# A nanobody at the surface of E2 family protein E

The target is E2 family protein E from a Chloroflexota bacterium, possibly just one domain of it: MTMERRLREVELLRQRYSRVEHGSDLDWLMFKDFPLPSGWDRGSTDILVLIPPGYPETPPDNFYVPNGLRLQSNTVPGNFAEGQEVLGASWAQFSYHAETWTPTHDLWNGDTLVTFMTAVERRLREAN

The starting binder is a nanobody of 124 residues: QVQLVESGGGLVQAGGSLTLSCVASGRTSSIKKVGWFRQAPGKEREFVAAISWTGRVKNYADSVKGRFTISRDDAKNTVYLQMNSLKPEETAVYYCAAARYNDARFPPENIDYWGQGTQVTVSS

The site on the target combines strand residues, including Leu50, Tyr64, Gln84, Glu85, Val86 and Gln93, with loop residues such as Asp27 and Asn62. The nanobody meets it with two loops, CDR2 and CDR3. Numbering runs sequentially along each chain and follows no antibody scheme.

Every structure and every shift in binding described here comes from computation, not experiment. Each candidate adds mutations to the template, the best nanobody so far, and is compared with it.

## The CDR3 loop and its surroundings

What happens when arginine 105, which rests against the target's Ala81, changes to valine, and asparagine 110, which has no lasting target contact, changes to aspartate?

The modelled interaction gets stronger, and this candidate becomes the template. Val105 only grazes Ala81, and Asp110 makes no lasting contact. The gains appear nearby: the nanobody's Ala104 now lies against Ala81, while its Asp103 meets the target's Ser95 and hydrogen-bonds to the target's His97. Removing a long side chain may let CDR3 settle differently, though neither mutation is tested alone.

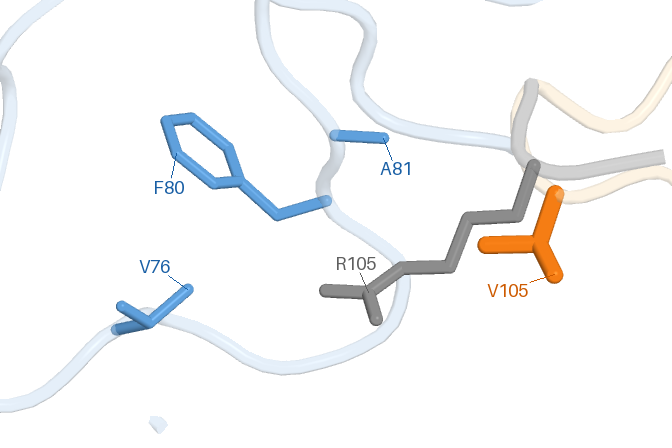
Arginine 105 to valine is shown near the target's Val76, Phe80 and Ala81, with the old side chain gray, the new one orange and target residues blue. Here and below, any dashes link polar atoms that lie close in one sampled model; only those that persist from model to model count as bonds in the text.

How does a candidate fare with threonine 54 to aspartate, asparagine 102 to alanine and proline 107 to leucine? Thr54 in CDR2 brushes the target's Pro53, the backbone of Asn102 hydrogen-bonds to the target's Asn62 and Gln93, and Pro107 has no steady partner on the target.

Together they strengthen the modelled interaction, and all three enter the template. Ala102 keeps both hydrogen bonds, which evidently do not need the asparagine side chain. Asp54 and Leu107 make no steady target contact here, so the contacts leave the gain unexplained.

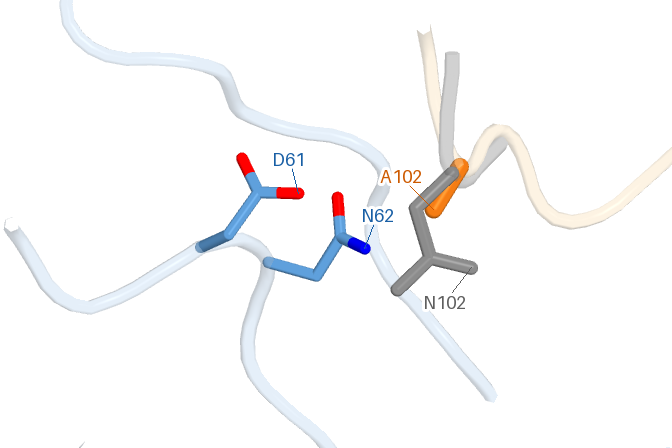
Asparagine 102 to alanine is shown beside the target's Asp61 and Asn62.

## Contacts across CDR2 and CDR3

The nanobody's Arg56 lies against the target's Leu50 and hydrogen-bonds to the target backbone at Asp27 and Ile51, while its Asp103 engages the target's Ser95 and His97. What follows from changing arginine 56 to histidine and aspartate 103 to lysine?

The modelled interaction becomes much weaker, and the template stays. No reliable bound arrangement emerges. Histidine lacks arginine's reach, and lysine cannot accept a hydrogen bond as aspartate can, so either mutation could be responsible.

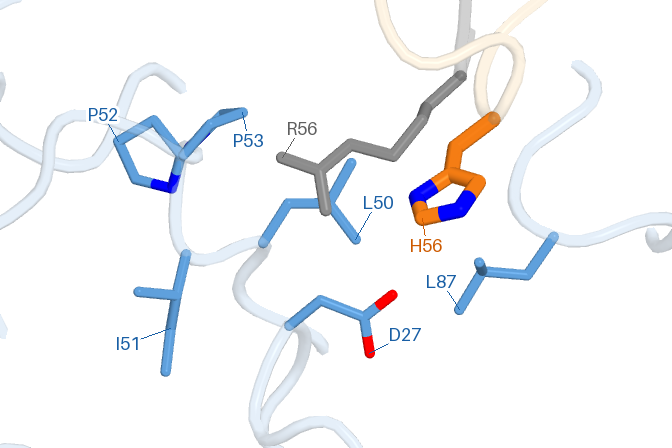
Arginine 56 to histidine is shown with the target's Asp27, Leu50, Ile51 and nearby residues.

What about valine 57 to threonine with alanine 102 to glycine? Val57 sits against the target's Tyr64 and Val86, and Ala102 bonds through its backbone to the target's Asn62 and Gln93.

This pair leaves the modelled interaction far weaker and is dropped. Thr57 keeps Val86 but loses Tyr64, while Gly102 adds a backbone bond to the target's Asp61. The nanobody's Arg56 gains a backbone bond to the target's Leu87. Its Ala104 trades the target's Ala81 and Ser95 for contact with Gln84 and a bond to Gln93. Extra hydrogen bonds thus need not help: a hydroxyl on a hydrophobic patch, or a more flexible CDR3, may cost more than they return.

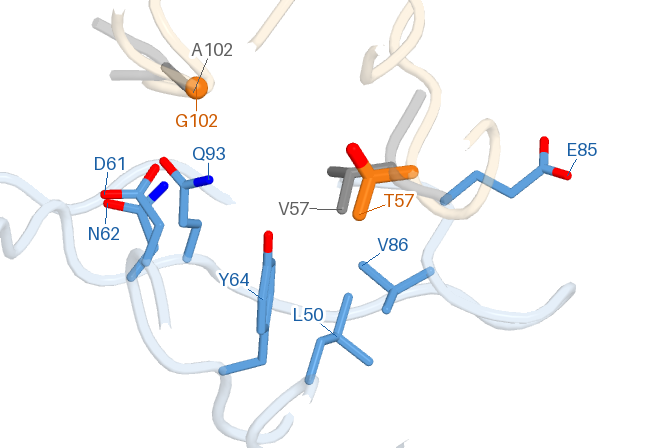
Valine 57 to threonine and alanine 102 to glycine are shown with target residues including Asp61, Asn62, Tyr64, Val86 and Gln93.

What does arginine 56 to isoleucine do on its own, at the position that touches the target's Leu50 and bonds to the backbone of its Asp27 and Ile51?

The modelled interaction weakens sharply, so Arg56 stays. The candidate cannot be placed on the target with confidence. Isoleucine might suit a leucine neighbour, but its side chain donates no hydrogen bonds, which suggests that arginine's polar tip is an important anchor.

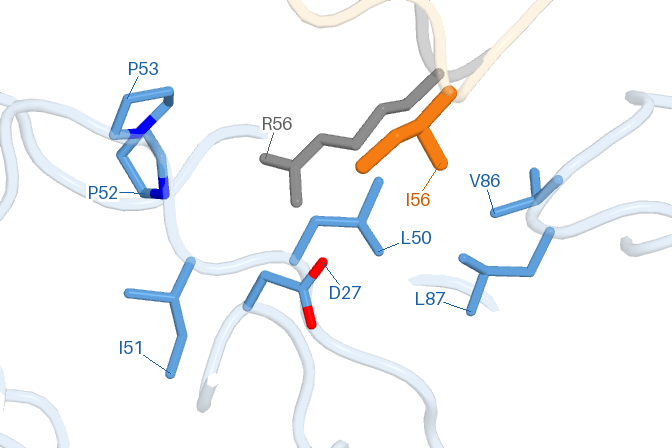
Arginine 56 to isoleucine is shown among target residues including Asp27, Leu50 and Ile51.

The nanobody's Tyr101 leans on the target's His97. What comes of changing tyrosine 101 to lysine?

A stronger modelled interaction results, and Lys101 joins the template. The lysine still lies against His97, so this contact needs no aromatic ring. A flexible, positively charged chain may suit the surroundings better, but no new contact accounts for the gain.

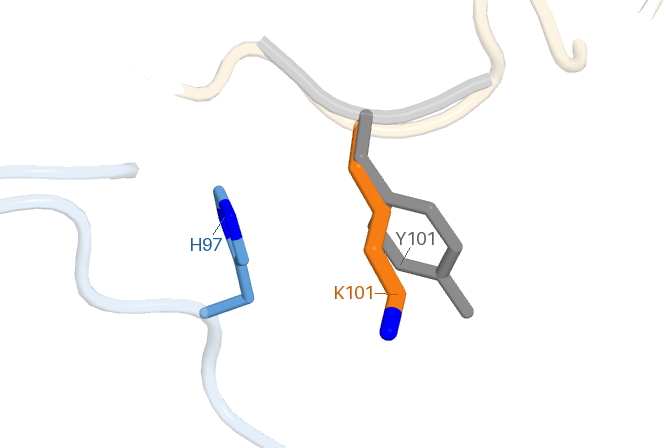
Tyrosine 101 to lysine is shown next to the target's His97.

How does valine 57 to leucine play out, where the valine nestles against the target's Tyr64 and Val86?

The modelled interaction is much weaker, and the template keeps its valine. No trustworthy complex is predicted. Leucine is also hydrophobic, but it is longer and branches farther from the backbone. Taken with the threonine candidate, this suggests that the patch selects for shape and perhaps for nonpolar character too.

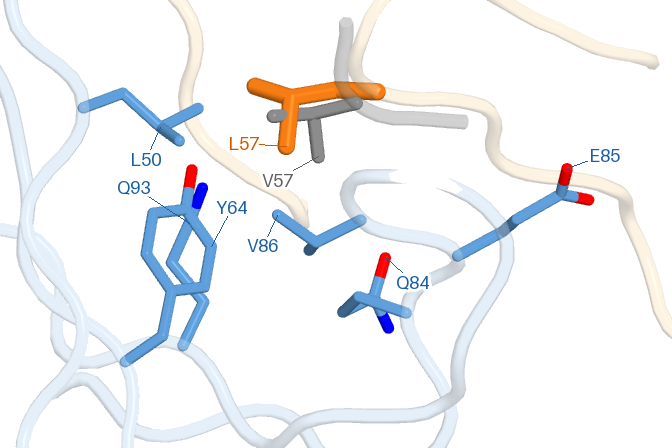
Valine 57 to leucine is shown with the target's Tyr64, Val86 and surrounding residues.

## CDR3 beside the target's Gln93 and Ser95

The nanobody's Ala104 touches the target's Ala81 and Gln93, and its backbone hydrogen-bonds to the target's Ser95. What is the effect of alanine 104 to threonine?

It greatly weakens the modelled interaction and is not kept. Thr104 retains those contacts and also presses against the target's Phe80 and Ser95. However, the nanobody's Lys101 loses its contact with the target's His97, and Asp103 no longer rests on Ser95. The branched side chain probably nudges the loop out of position, gaining local contact at its neighbours' expense.

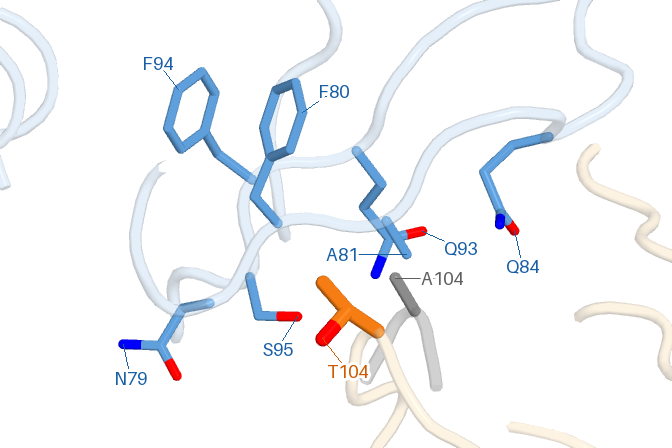
Alanine 104 to threonine is shown among target residues including Phe80, Ala81, Gln93 and Ser95.

What if the mutation is aspartate 103 to tyrosine, replacing the residue that lies against the target's Ser95 and hydrogen-bonds to its His97?

The modelled interaction falls off steeply, and Asp103 remains. Tyr103 only skims the target's Gln93, Ser95 and His97, and the hydrogen bond is gone. A short carboxylate seems to meet the histidine at a distance that neither tyrosine nor the earlier lysine can match.

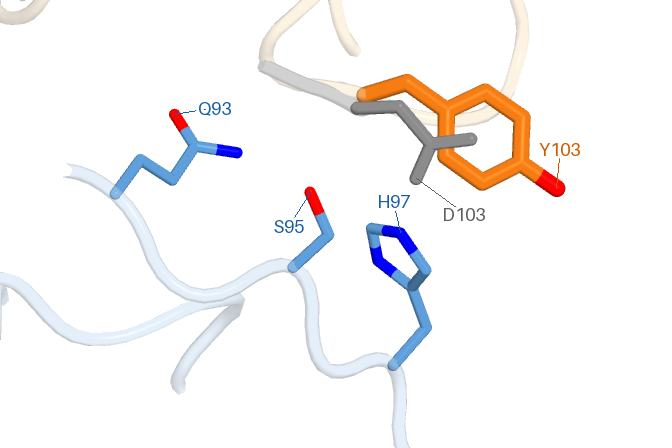
Aspartate 103 to tyrosine is shown with the target's Gln93, Ser95 and His97.

## CDR2 near the target's Leu50 and Pro53

Where does arginine 56 to methionine lead when paired with lysine 101 to tyrosine? Arg56 contacts the target's Asp27, Leu50 and Ile51, and Lys101 rests on its His97.

It leads to a far weaker modelled interaction, and the template is unchanged. Met56 preserves the contact with Leu50 but loses both hydrogen bonds, while Tyr101 still touches His97. The return to tyrosine undoes an earlier gain and probably shares the blame, but the result again suggests that nonpolar contact alone is insufficient at position 56.

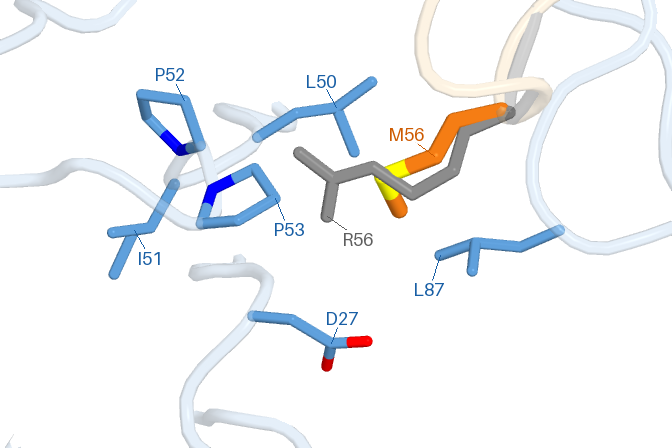
Arginine 56 to methionine is shown with the target's Asp27, Leu50, Ile51 and their neighbours.

In the current template, the nanobody's Asp54 just brushes the target's Pro53. What does aspartate 54 to leucine bring?

The modelled interaction gets weaker, though less drastically than with the other rejected candidates, and Asp54 stays. Leu54 settles against Pro53, and the nanobody's Arg56 gains a salt bridge to the target's Asp27. Both look favorable, so the contacts do not explain the loss. This peripheral position may simply prefer a polar residue.

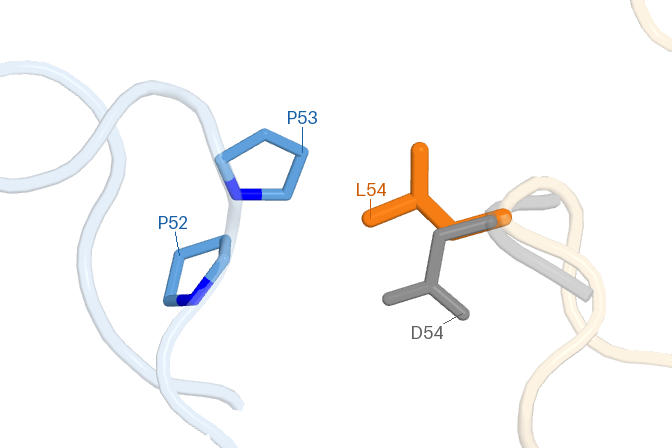
Aspartate 54 to leucine is shown beside the target's Pro52 and Pro53.

## The target's Glu85 strand and the CDR3 contacts

What results from lysine 58 to leucine with alanine 104 to arginine? Lys58 lies along the target's Glu85 and shares a backbone hydrogen bond with it. Ala104 meets the target's Ala81, Gln93 and Ser95.

Here the modelled interaction is far weaker, and neither mutation is adopted. Leu58 holds the backbone bond but loses the side-chain contact. Arg104 loses its bond to Ser95 and only grazes the target, and the nanobody's Lys101 leaves the target's His97. Arginine is probably too large here, although removing a positive charge beside Glu85 may also matter.

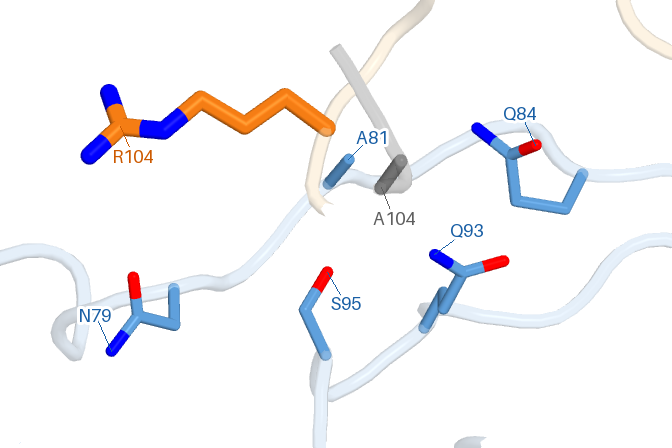
Alanine 104 to arginine is shown with the target's Asn79, Ala81, Gln84, Gln93 and Ser95.

And how do lysine 58 to histidine and alanine 102 to tyrosine work together, where Lys58 pairs with the target's Glu85 and Ala102 bonds to its Asn62 and Gln93?

They make the modelled interaction much weaker, so the template stands. Both positions keep their contacts, and Tyr102 also leans on Gln93, but the nanobody's Lys101 again parts from the target's His97. The ring may displace CDR3, or the mostly neutral histidine may complement Glu85 less well. This candidate cannot separate the two.

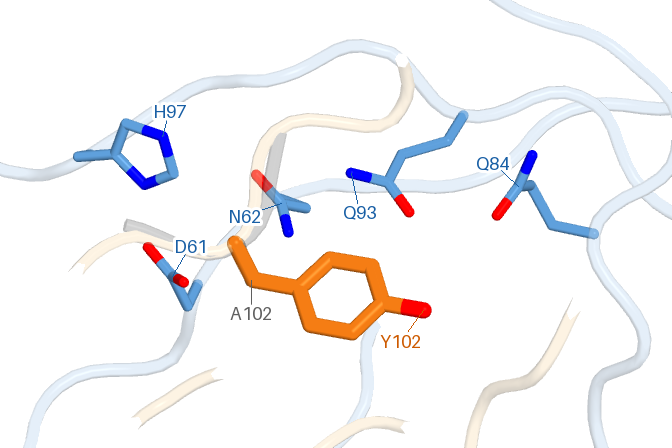
Alanine 102 to tyrosine is shown among target residues including Asn62, Gln93 and His97.

What happens with aspartate 54 to histidine, lysine 58 to arginine and alanine 104 to isoleucine? The old residues respectively graze the target's Pro53, pair with its Glu85, and meet its Ala81, Gln93 and Ser95.

The modelled interaction suffers a large loss, and the candidate is set aside. Its placement is too uncertain to assign contacts. Ile104 is a plausible cause, since threonine alone is already costly there, but the other mutations may contribute.

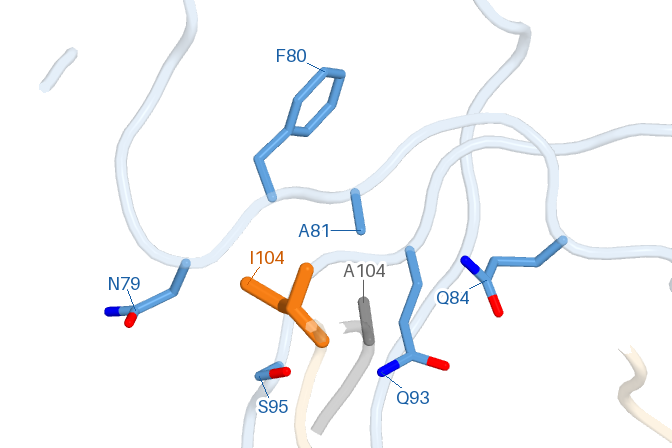
Alanine 104 to isoleucine is shown with target residues including Phe80, Ala81, Gln93 and Ser95.

How does the nanobody respond to arginine 56 to lysine and alanine 104 to glycine? Arg56 engages the target's Asp27, Leu50 and Ile51, and Ala104 its Ala81, Gln93 and Ser95.

Its modelled interaction becomes far weaker, leaving the template as it is. No dependable binding geometry is found. Lysine keeps the charge but lacks arginine's broad array of hydrogen-bond donors, while glycine removes a contacting methyl group and loosens the backbone. Either could be the cause.

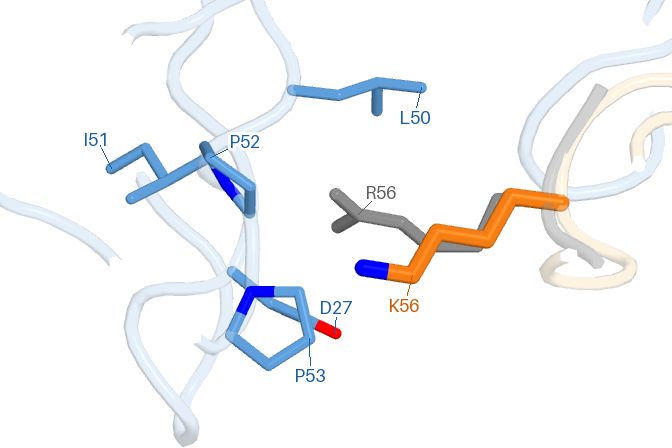
Arginine 56 to lysine is shown with the target's Asp27, Leu50, Ile51, Pro52 and Pro53.

## The whole interface

The best design is the template that gains Lys101, also carrying Asp54, Ala102, Val105, Leu107 and Asp110. Its interface is predicted with confidence, and its modelled interaction is far stronger than that of the starting nanobody.

Its sequence is: QVQLVESGGGLVQAGGSLTLSCVASGRTSSIKKVGWFRQAPGKEREFVAAISWDGRVKNYADSVKGRFTISRDDAKNTVYLQMNSLKPEETAVYYCAAARKADAVFLPEDIDYWGQGTQVTVSS

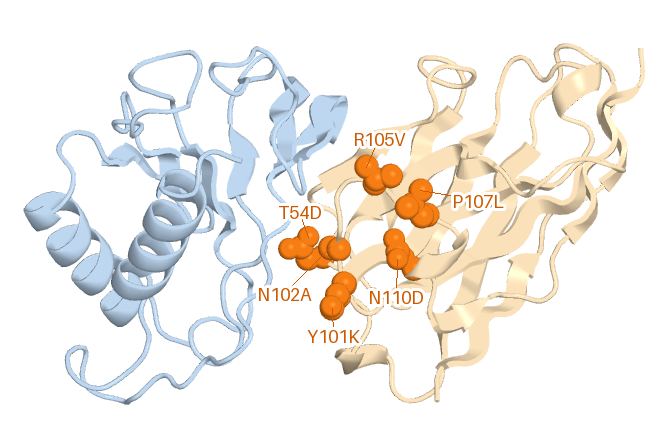
The final complex is shown with the target pale blue, the nanobody pale orange and side chains that differ from the start as orange spheres.

In CDR2, the predictions favor arginine at 56, reaching past the target's Leu50 to the backbone of its Asp27 and Ile51, and a compact, nonpolar valine at 57 against its Tyr64 and Val86. The nanobody's Lys58 pairs with the target's Glu85, though it is never varied alone, and its Asn59, never varied at all, rests on the target's Gln84.

In CDR3, they favor lysine over tyrosine at 101 and a short hydrogen-bond acceptor, aspartate, at 103, both meeting the target's His97. Alanines at 102 and 104 appear to let the backbone bond to the target's Asn62, Gln93 and Ser95 without crowding.

The predictions argue against replacing the nanobody's Arg56 or Asp103, lengthening Val57, enlarging Ala104 or putting leucine at 54. Glycine at 102 or 104 and tyrosine at 102 are also suspect, though tried only in combination. Above all, they disfavor extra bulk that wins one contact while disturbing the rest of the loop.